Researcher: The target is the ATP-dependent zinc metalloprotease FtsH from Clostridium, possibly just one domain of it.

Target sequence: MDENSIRKVADILSAYSYKVDAMINLLVEKEAISKDEVNDMLNKVMDEEKKDPNTDEYVIEGLKDKVLLK

Starting binder: SESEESRSFLRAHFLKFGALVEVIKERIENGDNSFSLEVLKELRTAAKQFIRIIKEFPDVFGFSDDAIDELESAVDFLDEQVEN

The two are predicted to dock like this:
């Protein structure tokens, strides 16, 4: 798959990724869910991913700073 | 590289998809009815499209079968909530 096709697919997926960010932010702002709930679940999901023997633990640890809500 | 940055970004958002759906699922299972149908429909639509695309290009983004199965299970849950 060439670099231009990879970039186009990533752009499409980014649109849905931004929608998830907006939904999280909106739900937290409206107090329907809390940052702590989301962060607790993110830690659980990342711990489960580390159990997959095909998963690089360093990649998962590097994602923590990017995914956890500040 | 740009492709590694894209993979990292998409992996982070895949984790956010899964976590958000699980938080909502736990809330609903505990009797919380405050989530609007519009929010659940938008989340389902975004997750369905994300899954469809990553399954069409499995070698490009490197998502595991187990991770994809978990997000598909989340979509099935959302389908149950928004049907009708």
């Amino acid at each position: 798959m060439d670099e231009n096709s990879i970039r186009k697919v990533a752009d499409i997926l980014s649109a849905y990724s931004y929608k998830v960010d907006a939904m999280i932010n909106l739900l937290v702002e409206k107090e329907a869910i809390s940052k702590d709930e989301v962060n607790d679940m993110l830690n659980k999901v990342m711990d489960e991913e580390k159990k997959d023997p095909n998963t690089d633990e360093y990649v998962i640890e590097g994602l923590k700073d990017k995914v956890l809500l500040k | 590289s740009e492709s590694e940055e894209s993979r990292s970004f998409l992996r982070a958002h895949f984790l956010k998809f899964g976590a958000l759906v699980e938080v909502i699922k736990e809330r609903i299972e505990n009797g919380d009815n405050s989530f609007s149908l519009e929010v659940l429909k938008e989340l389902r639509t975004a997750a369905k499209q994300f899954i469809r695309i990553i399954k069409e290009f499995p070698d490009v983004f490197g998502f595991s079968d187990d991770a994809i199965d978990e997000l598909e299970s989340a979509v099935d849950f959302l389908d149950e909530q928004v049907e009708n």

Modeller: Every structure and effect here is computed, and no binding has been measured.

Researcher: The binder's F57 sits in a loop, against target M1 and V9. What does F57H do to affinity?

Modeller: It raises predicted affinity, so this mutant becomes the current lead. Histidine keeps both contacts, while binder S3, R7 and E42 gain contacts with target E3, I6 and M23, respectively. A smaller, more polar ring may suit this spot by the target's N-terminus.

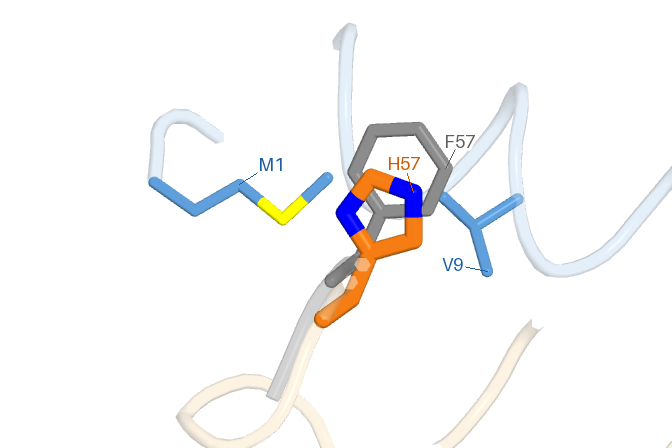
F57H beside target M1 and V9, with the old side chain gray, the new one orange and target residues blue. These views use one predicted model apiece and draw its polar contacts as dashes; a bond that most other predictions lack is treated as absent in the text.

Researcher: H13, in the binder's first helix, touches target S17 and hydrogen-bonds to D21. A46, in its second, rests on target Y16. Briefly, H13E+A46T and binding?

Modeller: Impaired, in the prediction. E13 still touches S17 but puts a negative charge beside D21, and T46 leaves Y16, only grazing target K19, V20 and M23. Repulsion is a plausible cause, though either edit could be responsible.

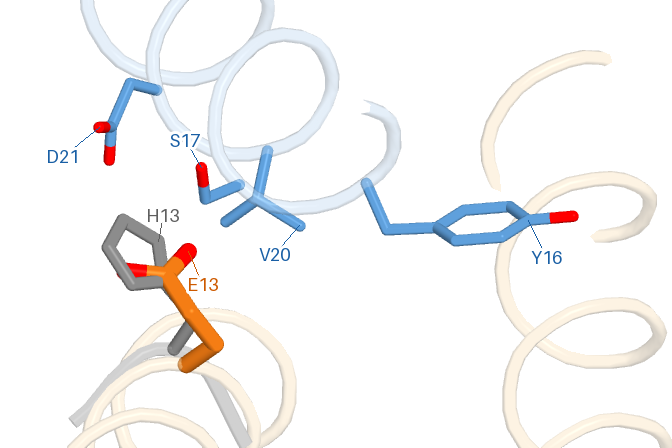
H13E with target Y16, S17, V20 and D21.

Researcher: Binder E42 and L43, in the second helix, both touch target M23, and E42 forms a salt bridge with target K19. Does E42D+L43S loosen the hold?

Modeller: Yes, the modelled hold is reduced. The salt bridge disappears, and both new residues barely reach M23. They are probably too short, but this pair doesn't separate their effects.

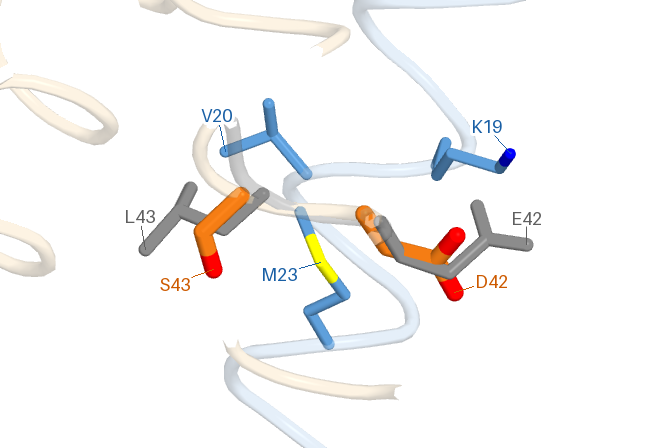
E42D+L43S with target K19, V20 and M23.

Researcher: F50, further along that binder helix, lies against target L13. Does F50L retain, exceed or fall short of the current lead's binding?

Modeller: It is predicted to fall far short. Leucine touches target Y16 instead of L13, and the binder's first helix loses contacts with target E3, I6 and Y18. Being hydrophobic is apparently not enough here: the ring's bulk may help seat both helices.

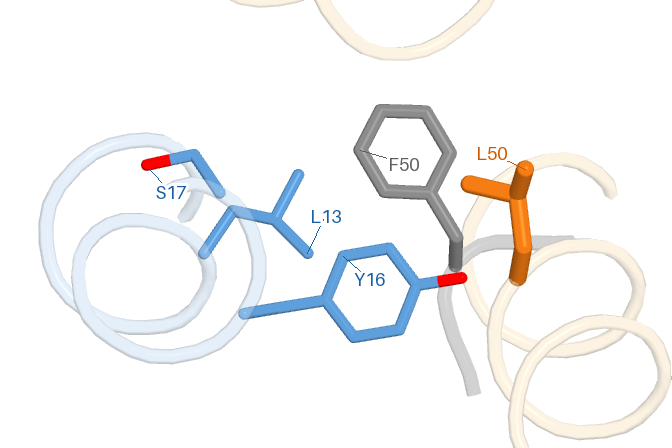
F50L with target L13, Y16 and S17.

Researcher: Take binder L43 alone, with its contact to target M23. Is L43S an upgrade or a downgrade?

Modeller: A large predicted downgrade. Serine hardly touches M23, and binder K16 and F17 lose their packing on target I24 and Y16. A small polar group likely leaves the methionine poorly covered. The contacts don't explain why the drop is milder when E42D is also present.

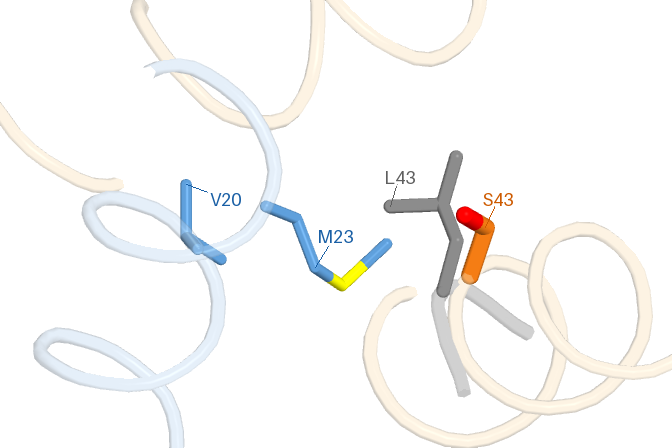
L43S with target V20 and M23.

Researcher: Back to binder A46, which rests on target Y16. If we make A46E, do we lose affinity?

Modeller: Yes, computed affinity falls. Glutamate gains a salt bridge with target K19 but gives up Y16, as does binder F17. Threonine at 46 also loses that contact, which suggests that a small side chain lets the tyrosine sit close.

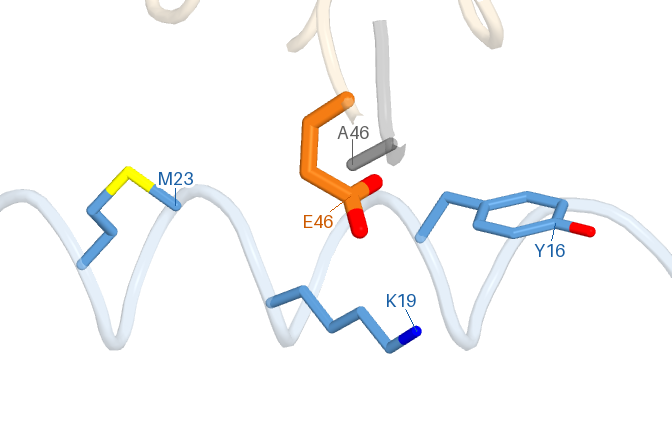
A46E with target Y16, K19 and M23.

Researcher: Binder E42 pairs with target K19 and leans on M23. What does E42R do to affinity?

Modeller: It lowers it, by prediction. Arginine cannot pair with the lysine and only brushes M23. Since the mutant carrying aspartate also lacks the bridge, this position probably needs both glutamate's charge and its reach.

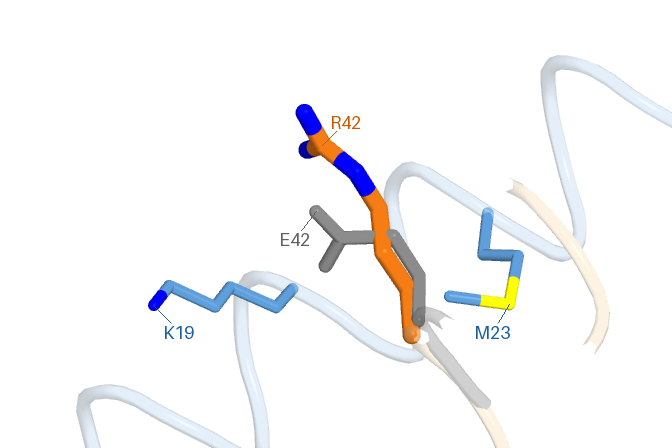
E42R with target K19 and M23.

Researcher: I53, in the binder's second helix, contacts target L13. Briefly, I53L and binding?

Modeller: The model has it impaired. Leucine still touches L13, but the binder's first helix loses contacts with target E3, I6 and Y18. Moving the side chain's branch point may shift how the helices sit, though the local contact offers no explanation.

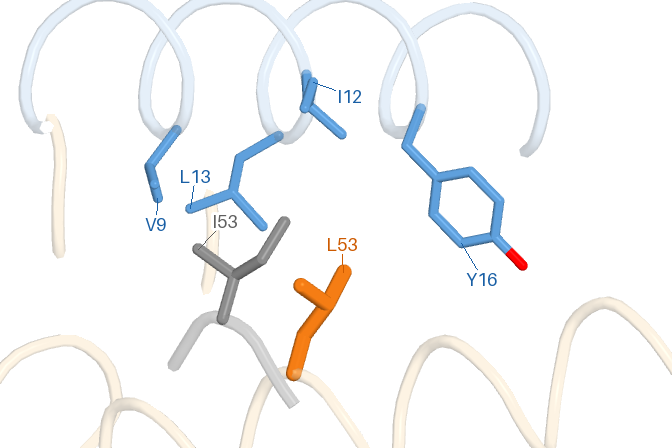
I53L with target V9, I12, L13 and Y16.

Researcher: I28, in the binder's first helix, has no consistent contact with the target. Does I28T weaken the hold?

Modeller: Yes, a weaker hold is expected. Threonine makes no lasting contact either, yet neighbouring binder V23 loses target I33, amid other gains and losses. The effect is presumably indirect, perhaps because isoleucine supports the binder's own fold.

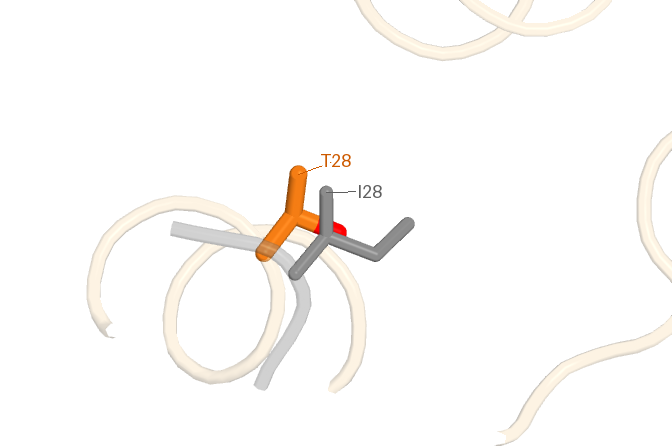
I28T, with no target residue near enough to be drawn.

Researcher: In that same binder helix, A19 sits against target M41 and L42, while R27 forms a salt bridge with target E37 and a hydrogen bond to the backbone of A32. How does A19L+R27W compare with the current lead?

Modeller: It falls far short in predicted binding, and the model cannot place it on the target reliably, so its contacts are unknown. Leucine may crowd a tight site, and tryptophan cannot form the salt bridge. Either or both could matter.

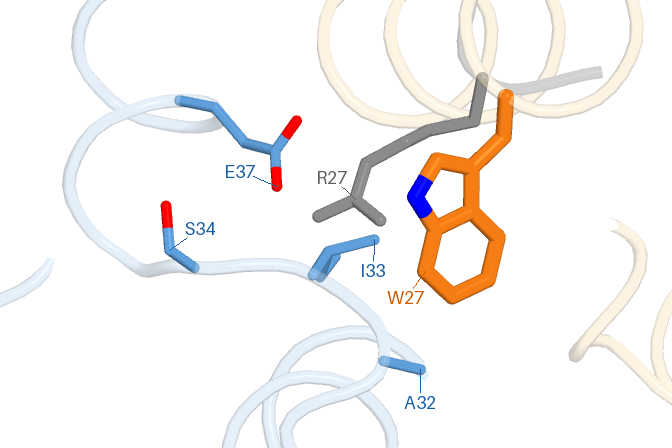
R27W, with the mutant laid onto the earlier design's pose, near target A32, I33, S34 and E37.

Researcher: G18, also in the binder's first helix, makes no regular contact with the target. Is G18L an upgrade or a downgrade?

Modeller: A large predicted upgrade, and it joins F57H in the current lead. Leucine reaches target V45, and binder S64 trades its hydrogen bond with target D52 for bonding to E49. The likely gain comes from filling an empty hydrophobic space. Leucine also favors a helix much more than glycine does.

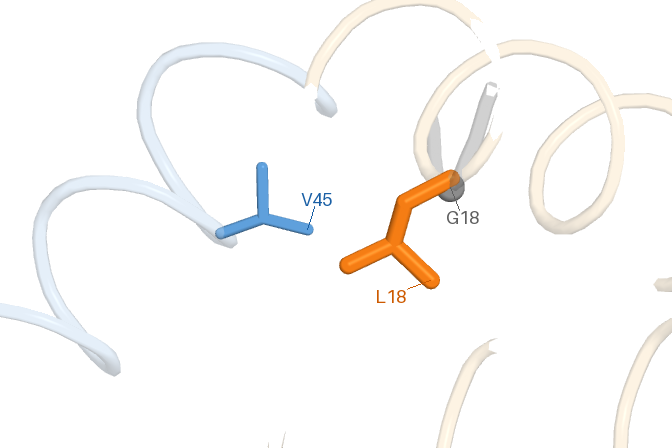
G18L with target V45.

Researcher: Binder L10, in the first helix, touches target A10 and L13. Binder V60, in a loop, touches target M1 and I6. With L10I+V60E, do we lose affinity?

Modeller: No, predicted affinity rises, and both edits enter the current lead. I10 keeps A10 and L13 and adds target V9. E60 gives up I6 but stays on M1 and hydrogen-bonds to its backbone. Fuller hydrophobic packing and a polar anchor at the chain end could each help, so neither gets sole credit.

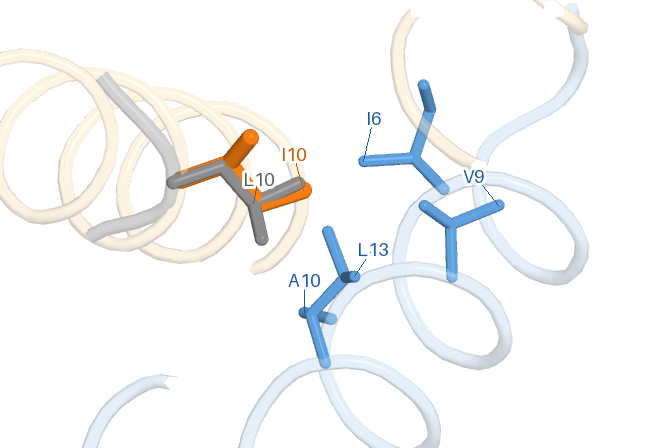
L10I with target I6, V9, A10 and L13.

Researcher: The binder's new E60 touches target M1 and bonds to its backbone. What does E60F do to affinity?

Modeller: It lowers the computed affinity. Phenylalanine covers M1 and target I6 but cannot make the hydrogen bond, and binder S6 and R7 lose their own contacts with I6. A polar partner seems more useful here than extra hydrophobic bulk.

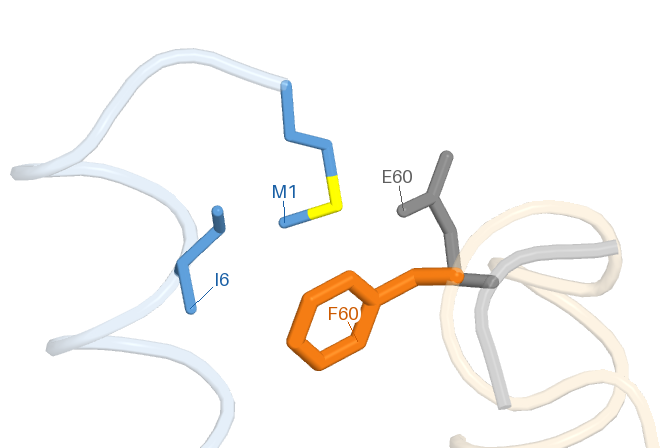
E60F with target M1 and I6.

Researcher: Return to binder A19, against target M41 and L42. Briefly, A19E and binding?

Modeller: Severely impaired in the prediction, with no trustworthy placement from which to read contacts. Glutamate would push a larger, charged group into a hydrophobic patch. That fits a need for a small side chain, as does the earlier mutant with leucine here, although that one also carries R27W.

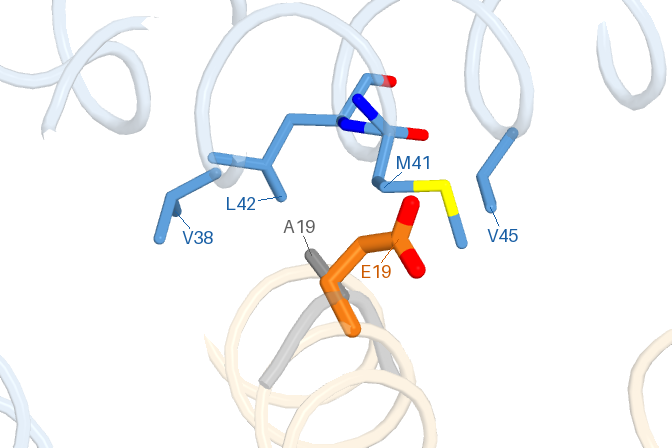
A19E with target V38, M41, L42 and V45.

Researcher: E22, about a turn along the binder's helix, also touches target M41. Does E22T reduce the hold?

Modeller: No, the modelled hold is about the same, and the current lead keeps E22. Threonine maintains the M41 contact, though binder V23 loses target I33. Glutamate has no salt bridge to the target here, so its charge is probably dispensable.

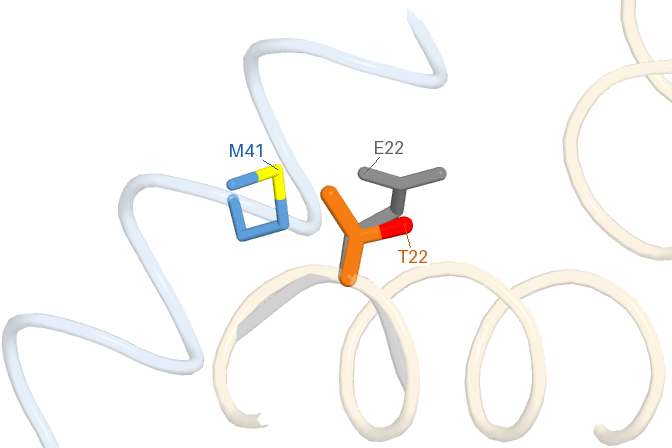
E22T with target M41.

Researcher: Binder F50 and I53 both lie against target L13. Does F50I+I53L match the current lead, exceed it or fall short?

Modeller: It is expected to fall far short. L53 touches target I12 as well as L13, but I50 only skims L13 and Y16. Given the large drop with F50L, losing the ring is a likely cause, although I53L alone also costs predicted binding in an earlier lead.

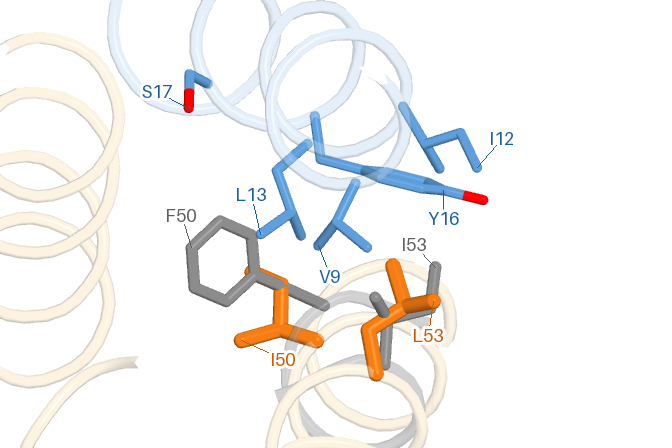
F50I+I53L with target V9, I12, L13, Y16 and S17.

Researcher: The binder's R7, early in its first helix, lies against target I6. Is R7E an upgrade or a downgrade?

Modeller: A downgrade, as predicted by the model. Glutamate scarcely reaches I6, binder I10 loses target V9, and binder E60 loses its hydrogen bond to target M1. Arginine's long hydrocarbon stem probably supplies the packing, and reversing the charge may also unsettle E60.

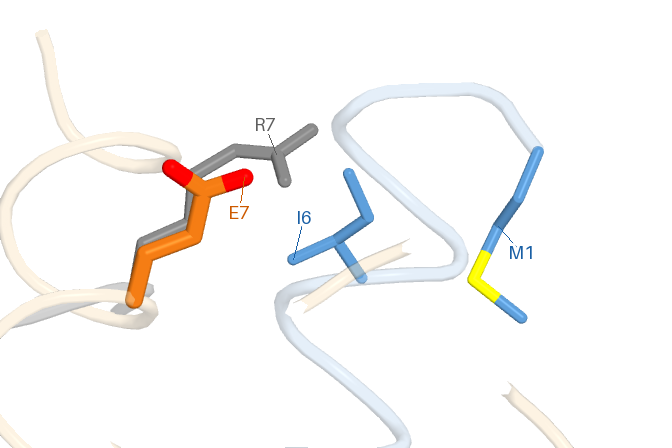
R7E with target M1 and I6.

Researcher: Which design is best overall?

Modeller: The one carrying L10I+G18L+F57H+V60E. It is predicted to bind far better than the starting binder, and its interface is modelled with confidence.

Final binder: SESEESRSFIRAHFLKFLALVEVIKERIENGDNSFSLEVLKELRTAAKQFIRIIKEHPDEFGFSDDAIDELESAVDFLDEQVEN

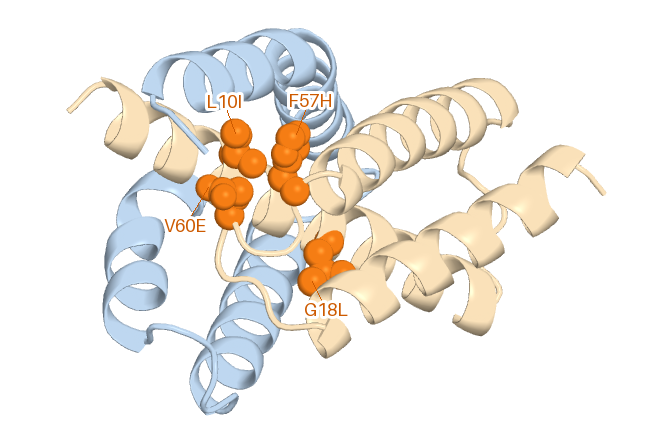
The final complex, with the target pale blue, the binder pale orange and the side chains that differ from the start as orange spheres.

Researcher: What does this target want from a binder?

Modeller: The predictions favor close hydrophobic packing, with side chains sized to each site. In the binder's first helix, that means leucine at 18 to reach target V45, but a small alanine at 19 against target M41 and L42. In the second, it means a ring at 50 and isoleucine at 53 against target L13, alanine at 46 beside target Y16, and leucine at 43 over target M23.

Near the target's N-terminus, they favor binder R7 on target I6, H57 on target M1 and V9, and the pair I10 and E60, which adds packing on V9 and a hydrogen bond to the M1 backbone. Binder E42 suits target K19. Binder H13 and R27, facing target D21 and E37, are worth keeping, though each is changed only alongside another edit. Position 22 tolerates threonine.

They disfavor a larger, charged residue at binder position 19, smaller aliphatic residues at 50, serine at 43, phenylalanine at 60, and charge reversals at 7 or 42. They also advise against trading packing for a salt bridge at 46, or assuming that a residue like binder I28 is free to change because it doesn't touch the target.